Scientist: What surface does this minibinder cover on its target, an isochorismatase family protein from an Alphaproteobacteria bacterium?

Colleague: A patch of helices, strand and loops, rich in aromatic side chains and methionines, with polar residues mixed in. The complexes are modeled, and every binding outcome is predicted from them rather than measured.

Scientist: The target sequence is: MRAFFLGIDVNRASADPSLHFDPSSHHYHGSMHLDETAQNIAGFVAEIRPHTPIAWAMQNKDTRPGHEHDYSAEERAFHHVLPDENRDTFMSKTRMSPYPENREFFEDMKRQGYDTVVLAGFYASECIYWTMQDLVEAGFRVVVPTDLIAHMERSHPMHGFEDFMQDVYYNRVIFTDVQAAEYFLKCDEDQRNLPPARYTWDDMNSMYFGPGS

The 92-residue starting binder is: MVNPANLVAGLLFFFRDLESYFLEDYDRLKEEYPEKEIPSREEIKEVFEYIDSLSPEEIIELGRRLQKKLKEYGEEEGFVEFLVEVYEFLKS

In silico complex, binder last:
């Protein structure tokens, strides 16, 4: 099985403190953890780039009623990450998920044998959540390194708790750490395995009943 | 096959976003559910700090209790009932 990386809105609008701490800014949030997450993504991409295809999705407009916004070039500029214009794939979106406007890219990846997406970027309860839903419905397994996503403090919660938890329960969405995701992406095709879960059932039993359970 | 670690991670992902929901919509929720005795913003932060400190098994149990509240009350009211229940337990 084969995976590719998809980065969502890893841009100044989402994560640049200079846009977040200006009270006159559309993106004012007053939080530094988004900037830290963008730095984590930059480091991760630097490590995995020799081993996996890299795709970036960027919102160019917000068309939601009451939230309409045309993103400037400054807002859309990548933040901390160094994209490769010759090797990376770039797609635009006007909605939270890139899938509806870029379906042919995702279908081409499936035709090439990619069945797993390592998903990172902004925001956890918005674009990331809706992207994972669309990708699971499209037949992808989604791997989410938790240090590579972030929630803005002022976002609304996810809808559909039960549907989300079914995807988690059946391992259609897998939350992992950065080291496990790096290992998964660096594996030879003949040694392809799912990233190890942070805890197995045996790990949980050991925590309560001692070693050898 | 059940993966308890992934279940815990997914629940923690959801609980983080649930905290933001309560803090962002606080004034509206207080107005719409005045009888529920919704705790203060500071107390809500304490609830979710408590949740972040729980063991994997305790997180799974809270997920099950959240699911029960959602079935009994519907989604938004179920979230509020869940919050109040955890807060009351924390203060008992």
């Amino acid at each position: 099985m084969r995976a590719f990386f998809l980065g969502i809105d890893v841009n100044r609008a989402s994560a640049d403190p200079s846009l977040h701490f200006d009270p006159s800014s559309h993106h004012y949030h007053g939080s530094m953890h988004l900037d830290e997450t963008a730095q984590n993504i930059a480091g991760f991409v630097a490590e995995i780039r020799p081993h996996t295809p890299i795709a970036w999705a960027m919102q160019n407009k917000d068309t939601r009623p009451g939230h309409e916004h045309d993103y400037s070039a400054e807002e859309r500029a990548f933040h901390h990450v160094l994209p490769d214009e010759n090797r990376d794939t770039f797609m635009s979106k006007t909605r939270m998920s890139p899938y509806p406007e870029n379906r042919e890219f995702f279908e081409d990846m499936k035709r090439q044998g990619y069945d797993t997406v390592v998903l990172a970027g902004f925001y956890a309860s918005e674009c990331i959540y809706w992207t994972m839903q669309d990708l699971v419905e499209a037949g992808f397994r989604v791997v989410v390194p938790t240090d590579l996503i972030a929630h803005m403090e002022r976002s609304h919660p996810m809808h559909g708790f039960e549907d989300f938890m079914q995807d988690v329960y059946y391992n259609r969405v897998i939350f992992t750490d950065v080291q496990a995701a790096e290992y998964f992406l660096k594996c030879d095709e003949d040694q392809r395995n799912l990233p190890p879960a942070r805890y197995t059932w045996d790990d949980m039993n050991s925590m309560y009943f001692g070693p050898g359970s | 096959m059940v993966n308890p670690a992934n279940l815990v991670a997914g629940l923690l992902f959801f609980f983080r976003d649930l905290e933001s929901y309560f803090l962002e919509d606080y004034d509206r929720l207080k107005e719409e559910y005045p009888e529920k005795e919704i705790p203060s913003r500071e107390e809500i932060k304490e609830v979710f700090e408590y949740i972040d400190s729980l063991s994997p098994e305790e997180i799974i149990e809270l997920g099950r209790r959240l699911q029960k509240k959602l079935k009994e009350y519907g989604e938004e009211e179920g979230f509020v009932e869940f919050l109040v229940e955890v807060y009351e337990f924390l203060k008992s």

The first round changes the binder's Asp17 to Met. In helix 1, the aspartate rests against the target's Ser125 and Met158. Is the variant a stronger binder?

Colleague: Yes, it is predicted to be far stronger, and becomes the running best. Met17 keeps both partners, and its backbone hydrogen-bonds to the target's His156. The binder's Leu18 and Tyr21 now reach Met158 too. A nonpolar chain probably suits this spot better than a charge that is costly to bury.

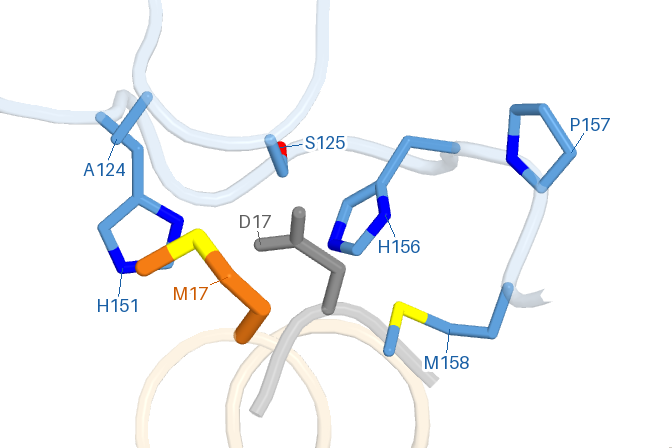
Asp17 to Met near Ser125, His156 and Met158, with the old side chain gray, the new one orange and target residues blue. Dashes in these pictures mark polar contacts in a single prediction; some don't hold up in repeat predictions, and the text doesn't count them.

Scientist: Ile60, in the binder's helix 3, has no steady target contact. Would dropping Ile60 to Tyr from the panel mean missing a better binder?

Colleague: No, drop it; predicted binding declines sharply. Tyrosine finds no steady partner either, so contacts don't explain this. Its bulk may disturb the binder's own packing.

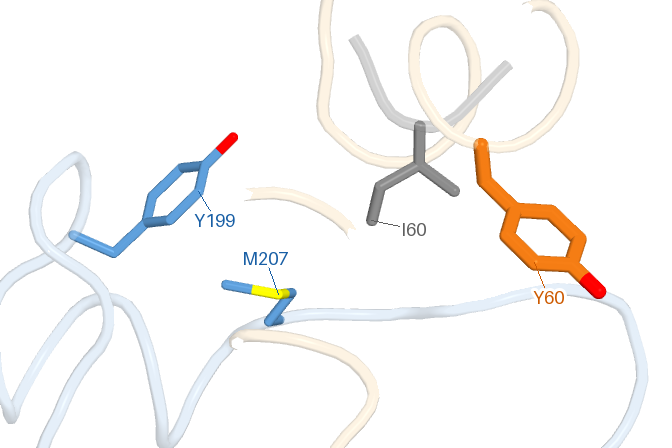
Ile60 to Tyr, with the target's Tyr199 and Met207.

Scientist: Is binding gained or reduced with Phe14 to Tyr plus Leu18 to Ile? Both originals touch the target's Met158, and Phe14 also meets Phe161 and Phe164.

Colleague: Reduced, in the prediction. Tyr14 keeps those partners and adds Tyr129, while Ile18 only grazes Met158. A buried hydroxyl or the looser packing could be responsible.

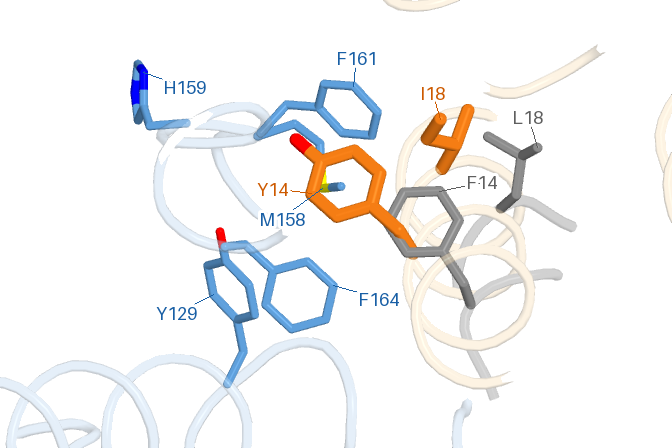
Phe14 to Tyr and Leu18 to Ile, near the target's Tyr129, Met158, Phe161 and Phe164.

Scientist: Next come Asp25 to Phe and Glu75 to Arg. Asp25 hydrogen-bonds to the target's Ser155; Glu75, in helix 4, touches His159 and bonds to the Gly160 backbone. Is this a stronger binder?

Colleague: No, it is predicted to be much weaker, and the binder shifts. Phe25 merely leans on Ser155, and Arg75 bonds to His159 instead of Gly160. Either lost hydrogen bond may matter.

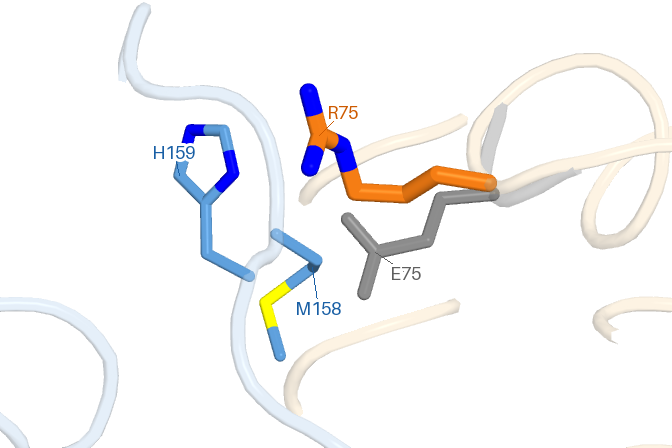
Glu75 to Arg by the target's Met158 and His159, with the old binder overlaid on the new pose.

Scientist: Early in helix 1, Asn6 hydrogen-bonds to the target's Asn171 and the backbone of Val168, Val173 and Phe175. If I skip Asn6 to Gly, do I miss an improvement?

Colleague: No, computed binding falls steeply. Glycine just brushes Val168 and Ala197, and the pose moves. The amide, which both donates and accepts hydrogen bonds, probably anchors this end.

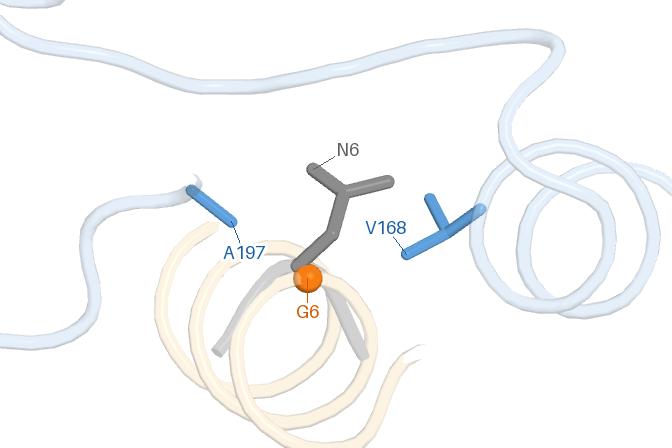
Asn6 to Gly near the target's Val168 and Ala197, with the old binder overlaid on the new pose.

Scientist: Met17 lies against the target's Ser125 and Met158, and Asp25 bonds to Ser155. Is binding gained or reduced with Met17 to Ser and Asp25 to Asn?

Colleague: Reduced, by prediction. Ser17 makes only glancing contacts, and Asn25 has no steady partner. Lost packing and the lost hydrogen bond are both plausible causes.

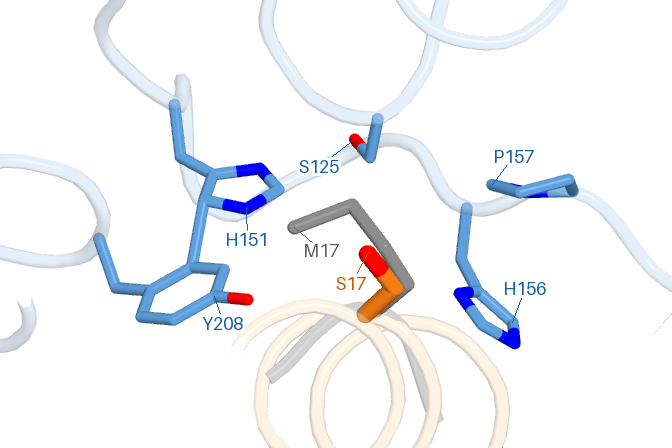
Met17 to Ser near the target's Ser125, His151 and His156, with the old binder overlaid on the new pose.

Scientist: Is Phe14 to Leu a stronger binder? That ring sits among the target's Met158, Phe161 and Phe164.

Colleague: No, it is modeled as far weaker. Leu14 touches Phe161 and Met165, losing Met158 and Phe164 as the binder moves. Hydrophobicity alone seems insufficient without the broad ring.

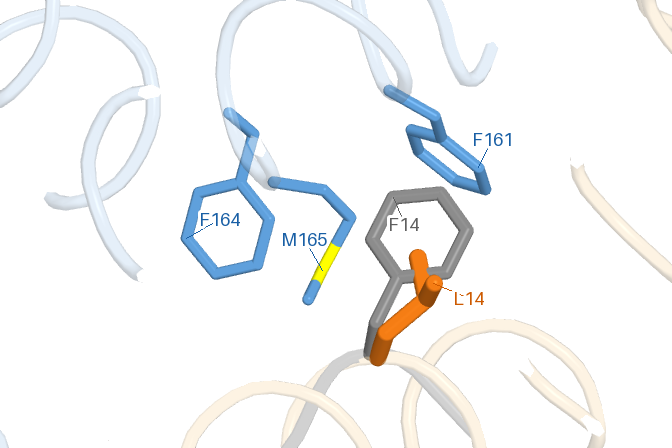
Phe14 to Leu near the target's Phe161, Phe164 and Met165, with the old binder overlaid on the new pose.

Scientist: Pro4 skims the target's Tyr199, and Gln67, in helix 3, hydrogen-bonds to Glu162. Would dropping Pro4 to Ile with Gln67 to Glu mean missing a better binder?

Colleague: Yes, keep both; predicted binding improves, making this the running best. The contacts don't explain it: Ile4 has no steady partner, and Glu67 sits near Glu162, a like charge. Neither replacement can be credited alone.

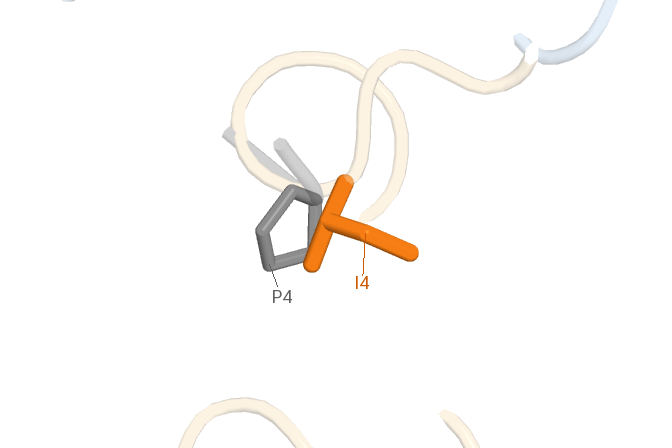
Pro4 to Ile, with the old binder overlaid on the new pose and no target residue close enough to draw.

Scientist: Met17 now touches the target's Ser125, Tyr129 and Met158. Is binding gained or reduced with Met17 to Val?

Colleague: Greatly reduced, the prediction says. Valine loses Tyr129, the pose shifts, and the binder's Ser20 and Asp25 lose their bonds to His156 and Ser155. A short, branched chain probably lacks the reach.

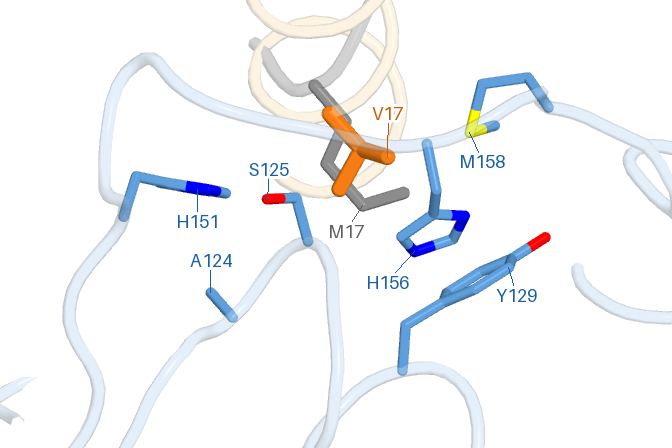
Met17 to Val near the target's Ser125, Tyr129 and Met158.

Scientist: Does Asn6 to Phe with Arg16 to Val give a stronger binder? Asn6 bonds to the target's backbone, while Arg16 has no steady contact.

Colleague: No, it is predicted to be far weaker. No reliable pose emerges, so its contacts are unknown. Phenylalanine cannot make the amide's bonds, which fits the glycine result, though Val16 may contribute.

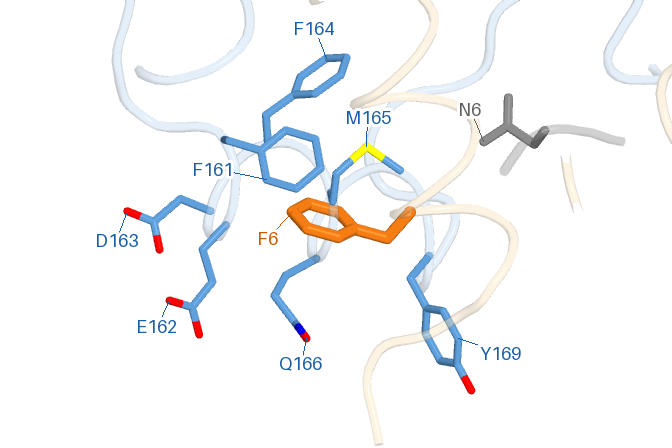
Asn6 to Phe, with the variant overlaid on the earlier pose near the target's Phe161, Met165 and Tyr169.

Scientist: Would I miss a better binder by omitting Lys36 to Tyr, Ser55 to Pro and Phe89 to Met? The first two are in loops, the third in helix 4, and none steadily touches the target.

Colleague: No, predicted binding is about the same, and the running best stands. The new residues also make no steady contact, which probably explains the tolerance.

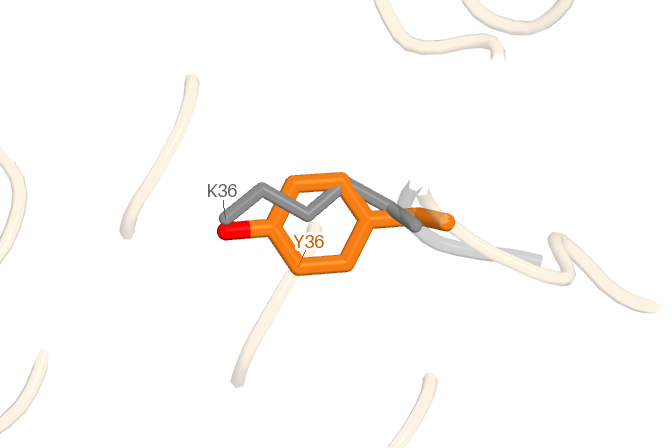
Lys36 to Tyr, with no target residue close enough to draw.

Scientist: Is binding gained or reduced with Leu11 to Ala and Phe14 to Met? Leu11 meets the target's Phe161 and Met165, beside Phe14's aromatic cluster.

Colleague: Heavily reduced, as modeled. Ala11 scarcely reaches Met165, Met14 loses Met158, and the binder shifts. Together they probably leave this hydrophobic patch underfilled.

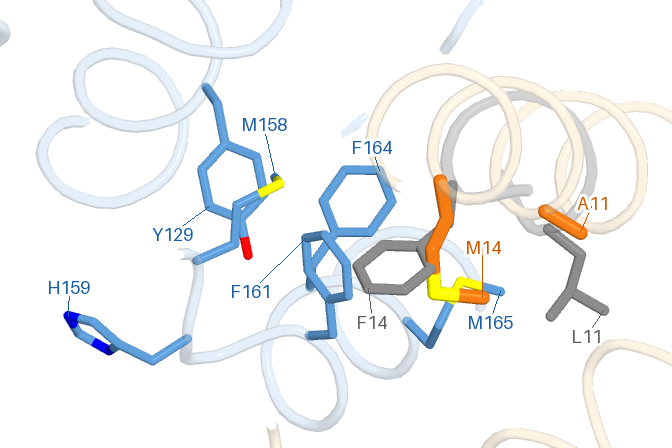
Leu11 to Ala and Phe14 to Met, near the target's Met158, Phe161, Phe164 and Met165.

Scientist: Do Asn3 to Asp, Asp27 to Glu and Ser55 to Pro make a stronger binder? Asn3, in a loop, grazes the target's Asn171 and Ala197; the others lack steady contacts.

Colleague: No, it is expected to bind about as well, so none is kept. Their contacts are unchanged, although the binder's Asn6 gains a bond to Asn171.

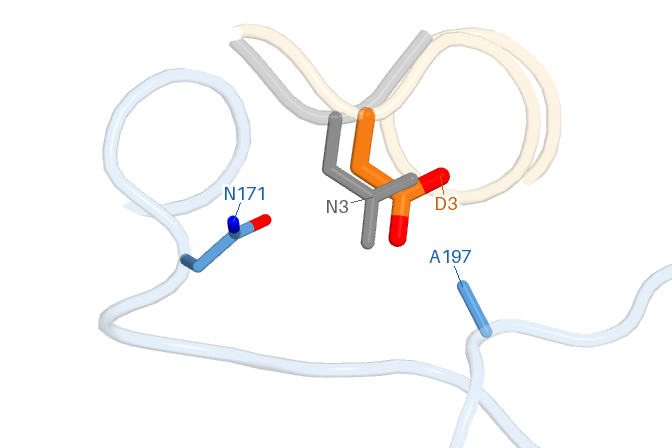
Asn3 to Asp beside the target's Asn171 and Ala197.

Scientist: Glu75 touches the target's His159 and bonds to Gly160. If I drop Glu75 to Phe, am I missing a better binder?

Colleague: No, predicted binding declines. The ring lies against Pro157, Met158 and His159, but like arginine it loses the Gly160 bond. Accepting a backbone hydrogen bond seems worth more here than extra packing.

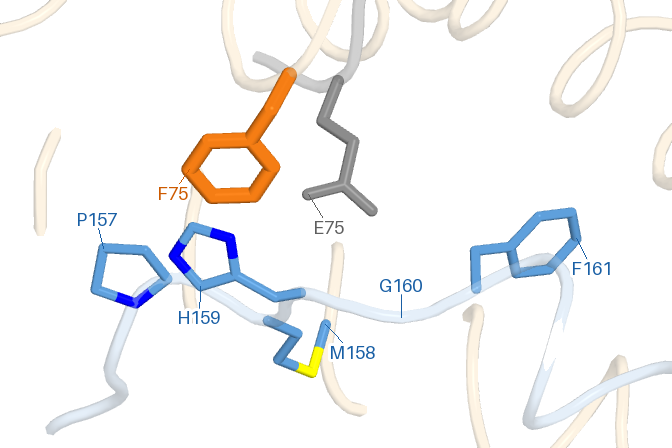
Glu75 to Phe along the target's loop from Pro157 to Gly160.

Scientist: Leu18 rests on the target's Met158. Is binding gained or reduced with Leu18 to Ser?

Colleague: Sharply reduced, by prediction. Serine only brushes Ser155 and His156, the pose changes, and the binder's Met17 loses Tyr129. Covering Met158 probably helps seat the helix, consistent with the isoleucine variant.

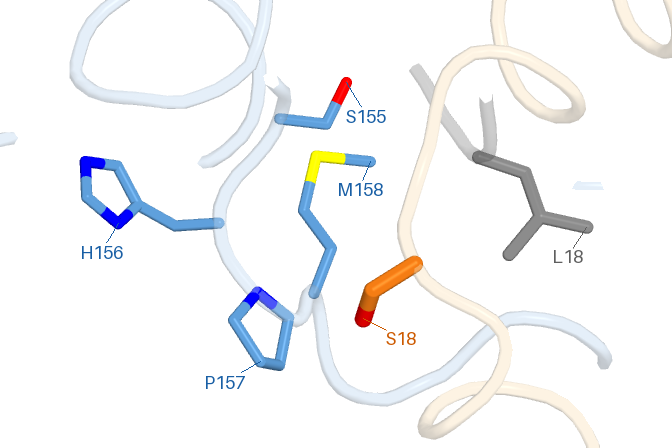
Leu18 to Ser near the target's Ser155, His156 and Met158.

Scientist: Tyr21 also covers the target's Met158, while Asp52, in helix 2, has no steady partner. Is Tyr21 to Arg with Asp52 to Asn a stronger binder?

Colleague: No, it is computed to be much weaker. Arg21 only skims Pro157, Asn52 finds no partner, and the binder shifts, breaking Glu75's bond to Gly160. Losing the ring is a likely cause, though it isn't isolated.

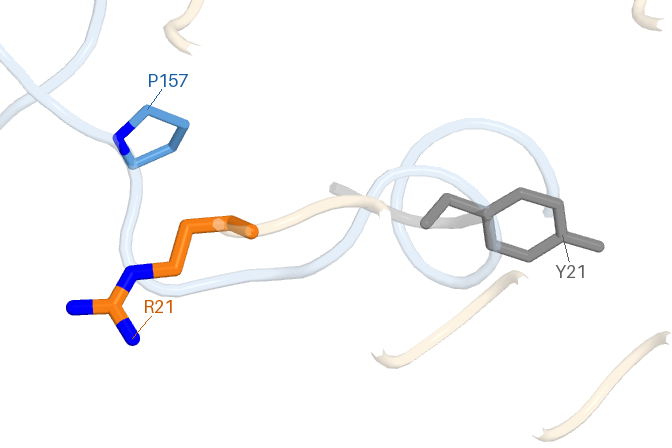
Tyr21 to Arg near the target's Pro157, with the old binder overlaid on the new pose.

Scientist: Now Asn3 to Asp comes with Lys68 to Glu and Lys69 to Ile. Asn3 grazes the target's Asn171 and Ala197; neither helix 3 lysine has steady contacts. Would dropping these mean missing a better binder?

Colleague: Yes, keep all three; predicted binding improves, giving a new running best. Their own contacts hardly change, but the binder's Val8, Phe13 and Arg16 gain the target's Tyr199, Met207 and Met204, respectively. The effect looks indirect. Asp3 appeared in an unchanged variant earlier, which hints at the lysine replacements without proving it.

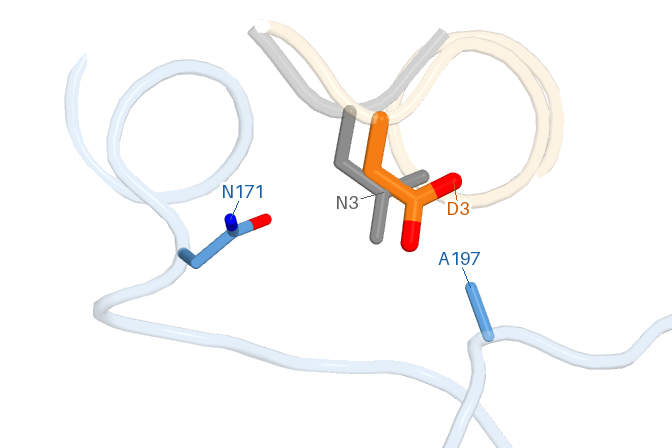
Asn3 to Asp, with the target's Asn171 and Ala197.

Scientist: Is binding gained or reduced with Asp3 to Asn, Met17 to Leu and Gly63 to Ala? Met17 touches the target's Ser125, Tyr129, Met158 and Tyr208; Asp3 skims Asn171 and Ala197, and Gly63 skims Phe161.

Colleague: Reduced, in the prediction. Asn3 gains a backbone bond to Tyr169 and Ala63 still makes only light contact, while Leu17 adds Ala124 but loses both tyrosines. Methionine's reach may matter again, though three replacements blur the cause.

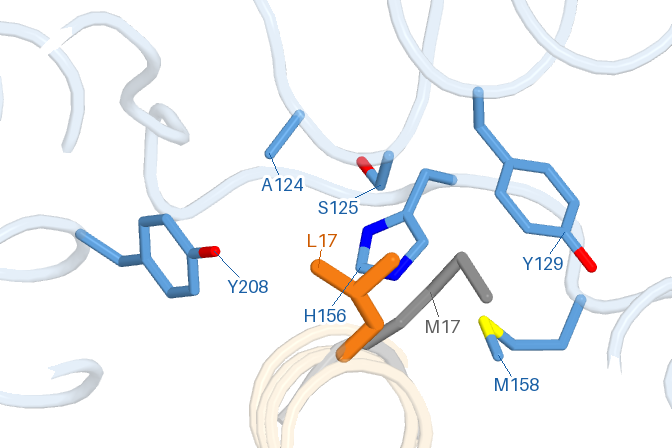
Met17 to Leu near the target's Ser125, Tyr129, Met158 and Tyr208.

Scientist: Which design is best overall?

Colleague: The one carrying Asn3 to Asp, Pro4 to Ile, Asp17 to Met, Gln67 to Glu, Lys68 to Glu and Lys69 to Ile. It is predicted to bind far better than the start, with a confidently modeled interface.

Its sequence is: MVDIANLVAGLLFFFRMLESYFLEDYDRLKEEYPEKEIPSREEIKEVFEYIDSLSPEEIIELGRRLEEILKEYGEEEGFVEFLVEVYEFLKS

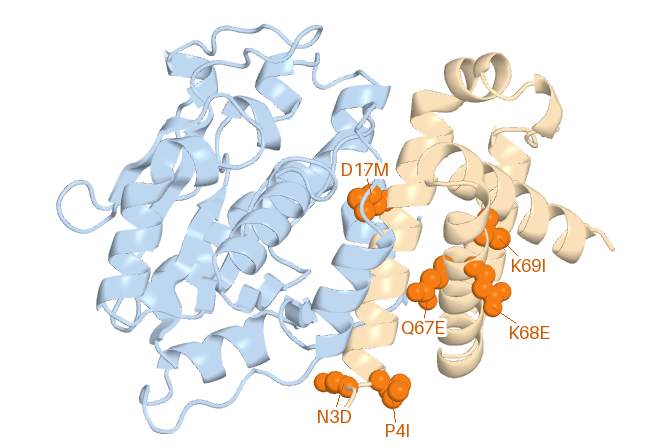
The final complex, with the target pale blue, the binder pale orange and side chains that differ from the start as orange spheres.

Scientist: So what does this target want from a binder?

Colleague: The predictions favor a hydrophobic helix face held by hydrogen bonds at its edges. On the binder, that means phenylalanine at 14 for the target's Met158, Phe161 and Phe164, long, flexible methionine at 17, and leucine at 18 over Met158. Leu11 and Tyr21 appear to help, though each was replaced only in combination. Asn6 and Glu75 supply bonds to the target's backbone, and Asp25 may help through Ser155.

They argue against shrinking the hydrophobic side chains, placing aspartate at 17, or trading the polar anchors for rings. Positions without steady contacts also need care, since tyrosine at 60 brings a large predicted loss.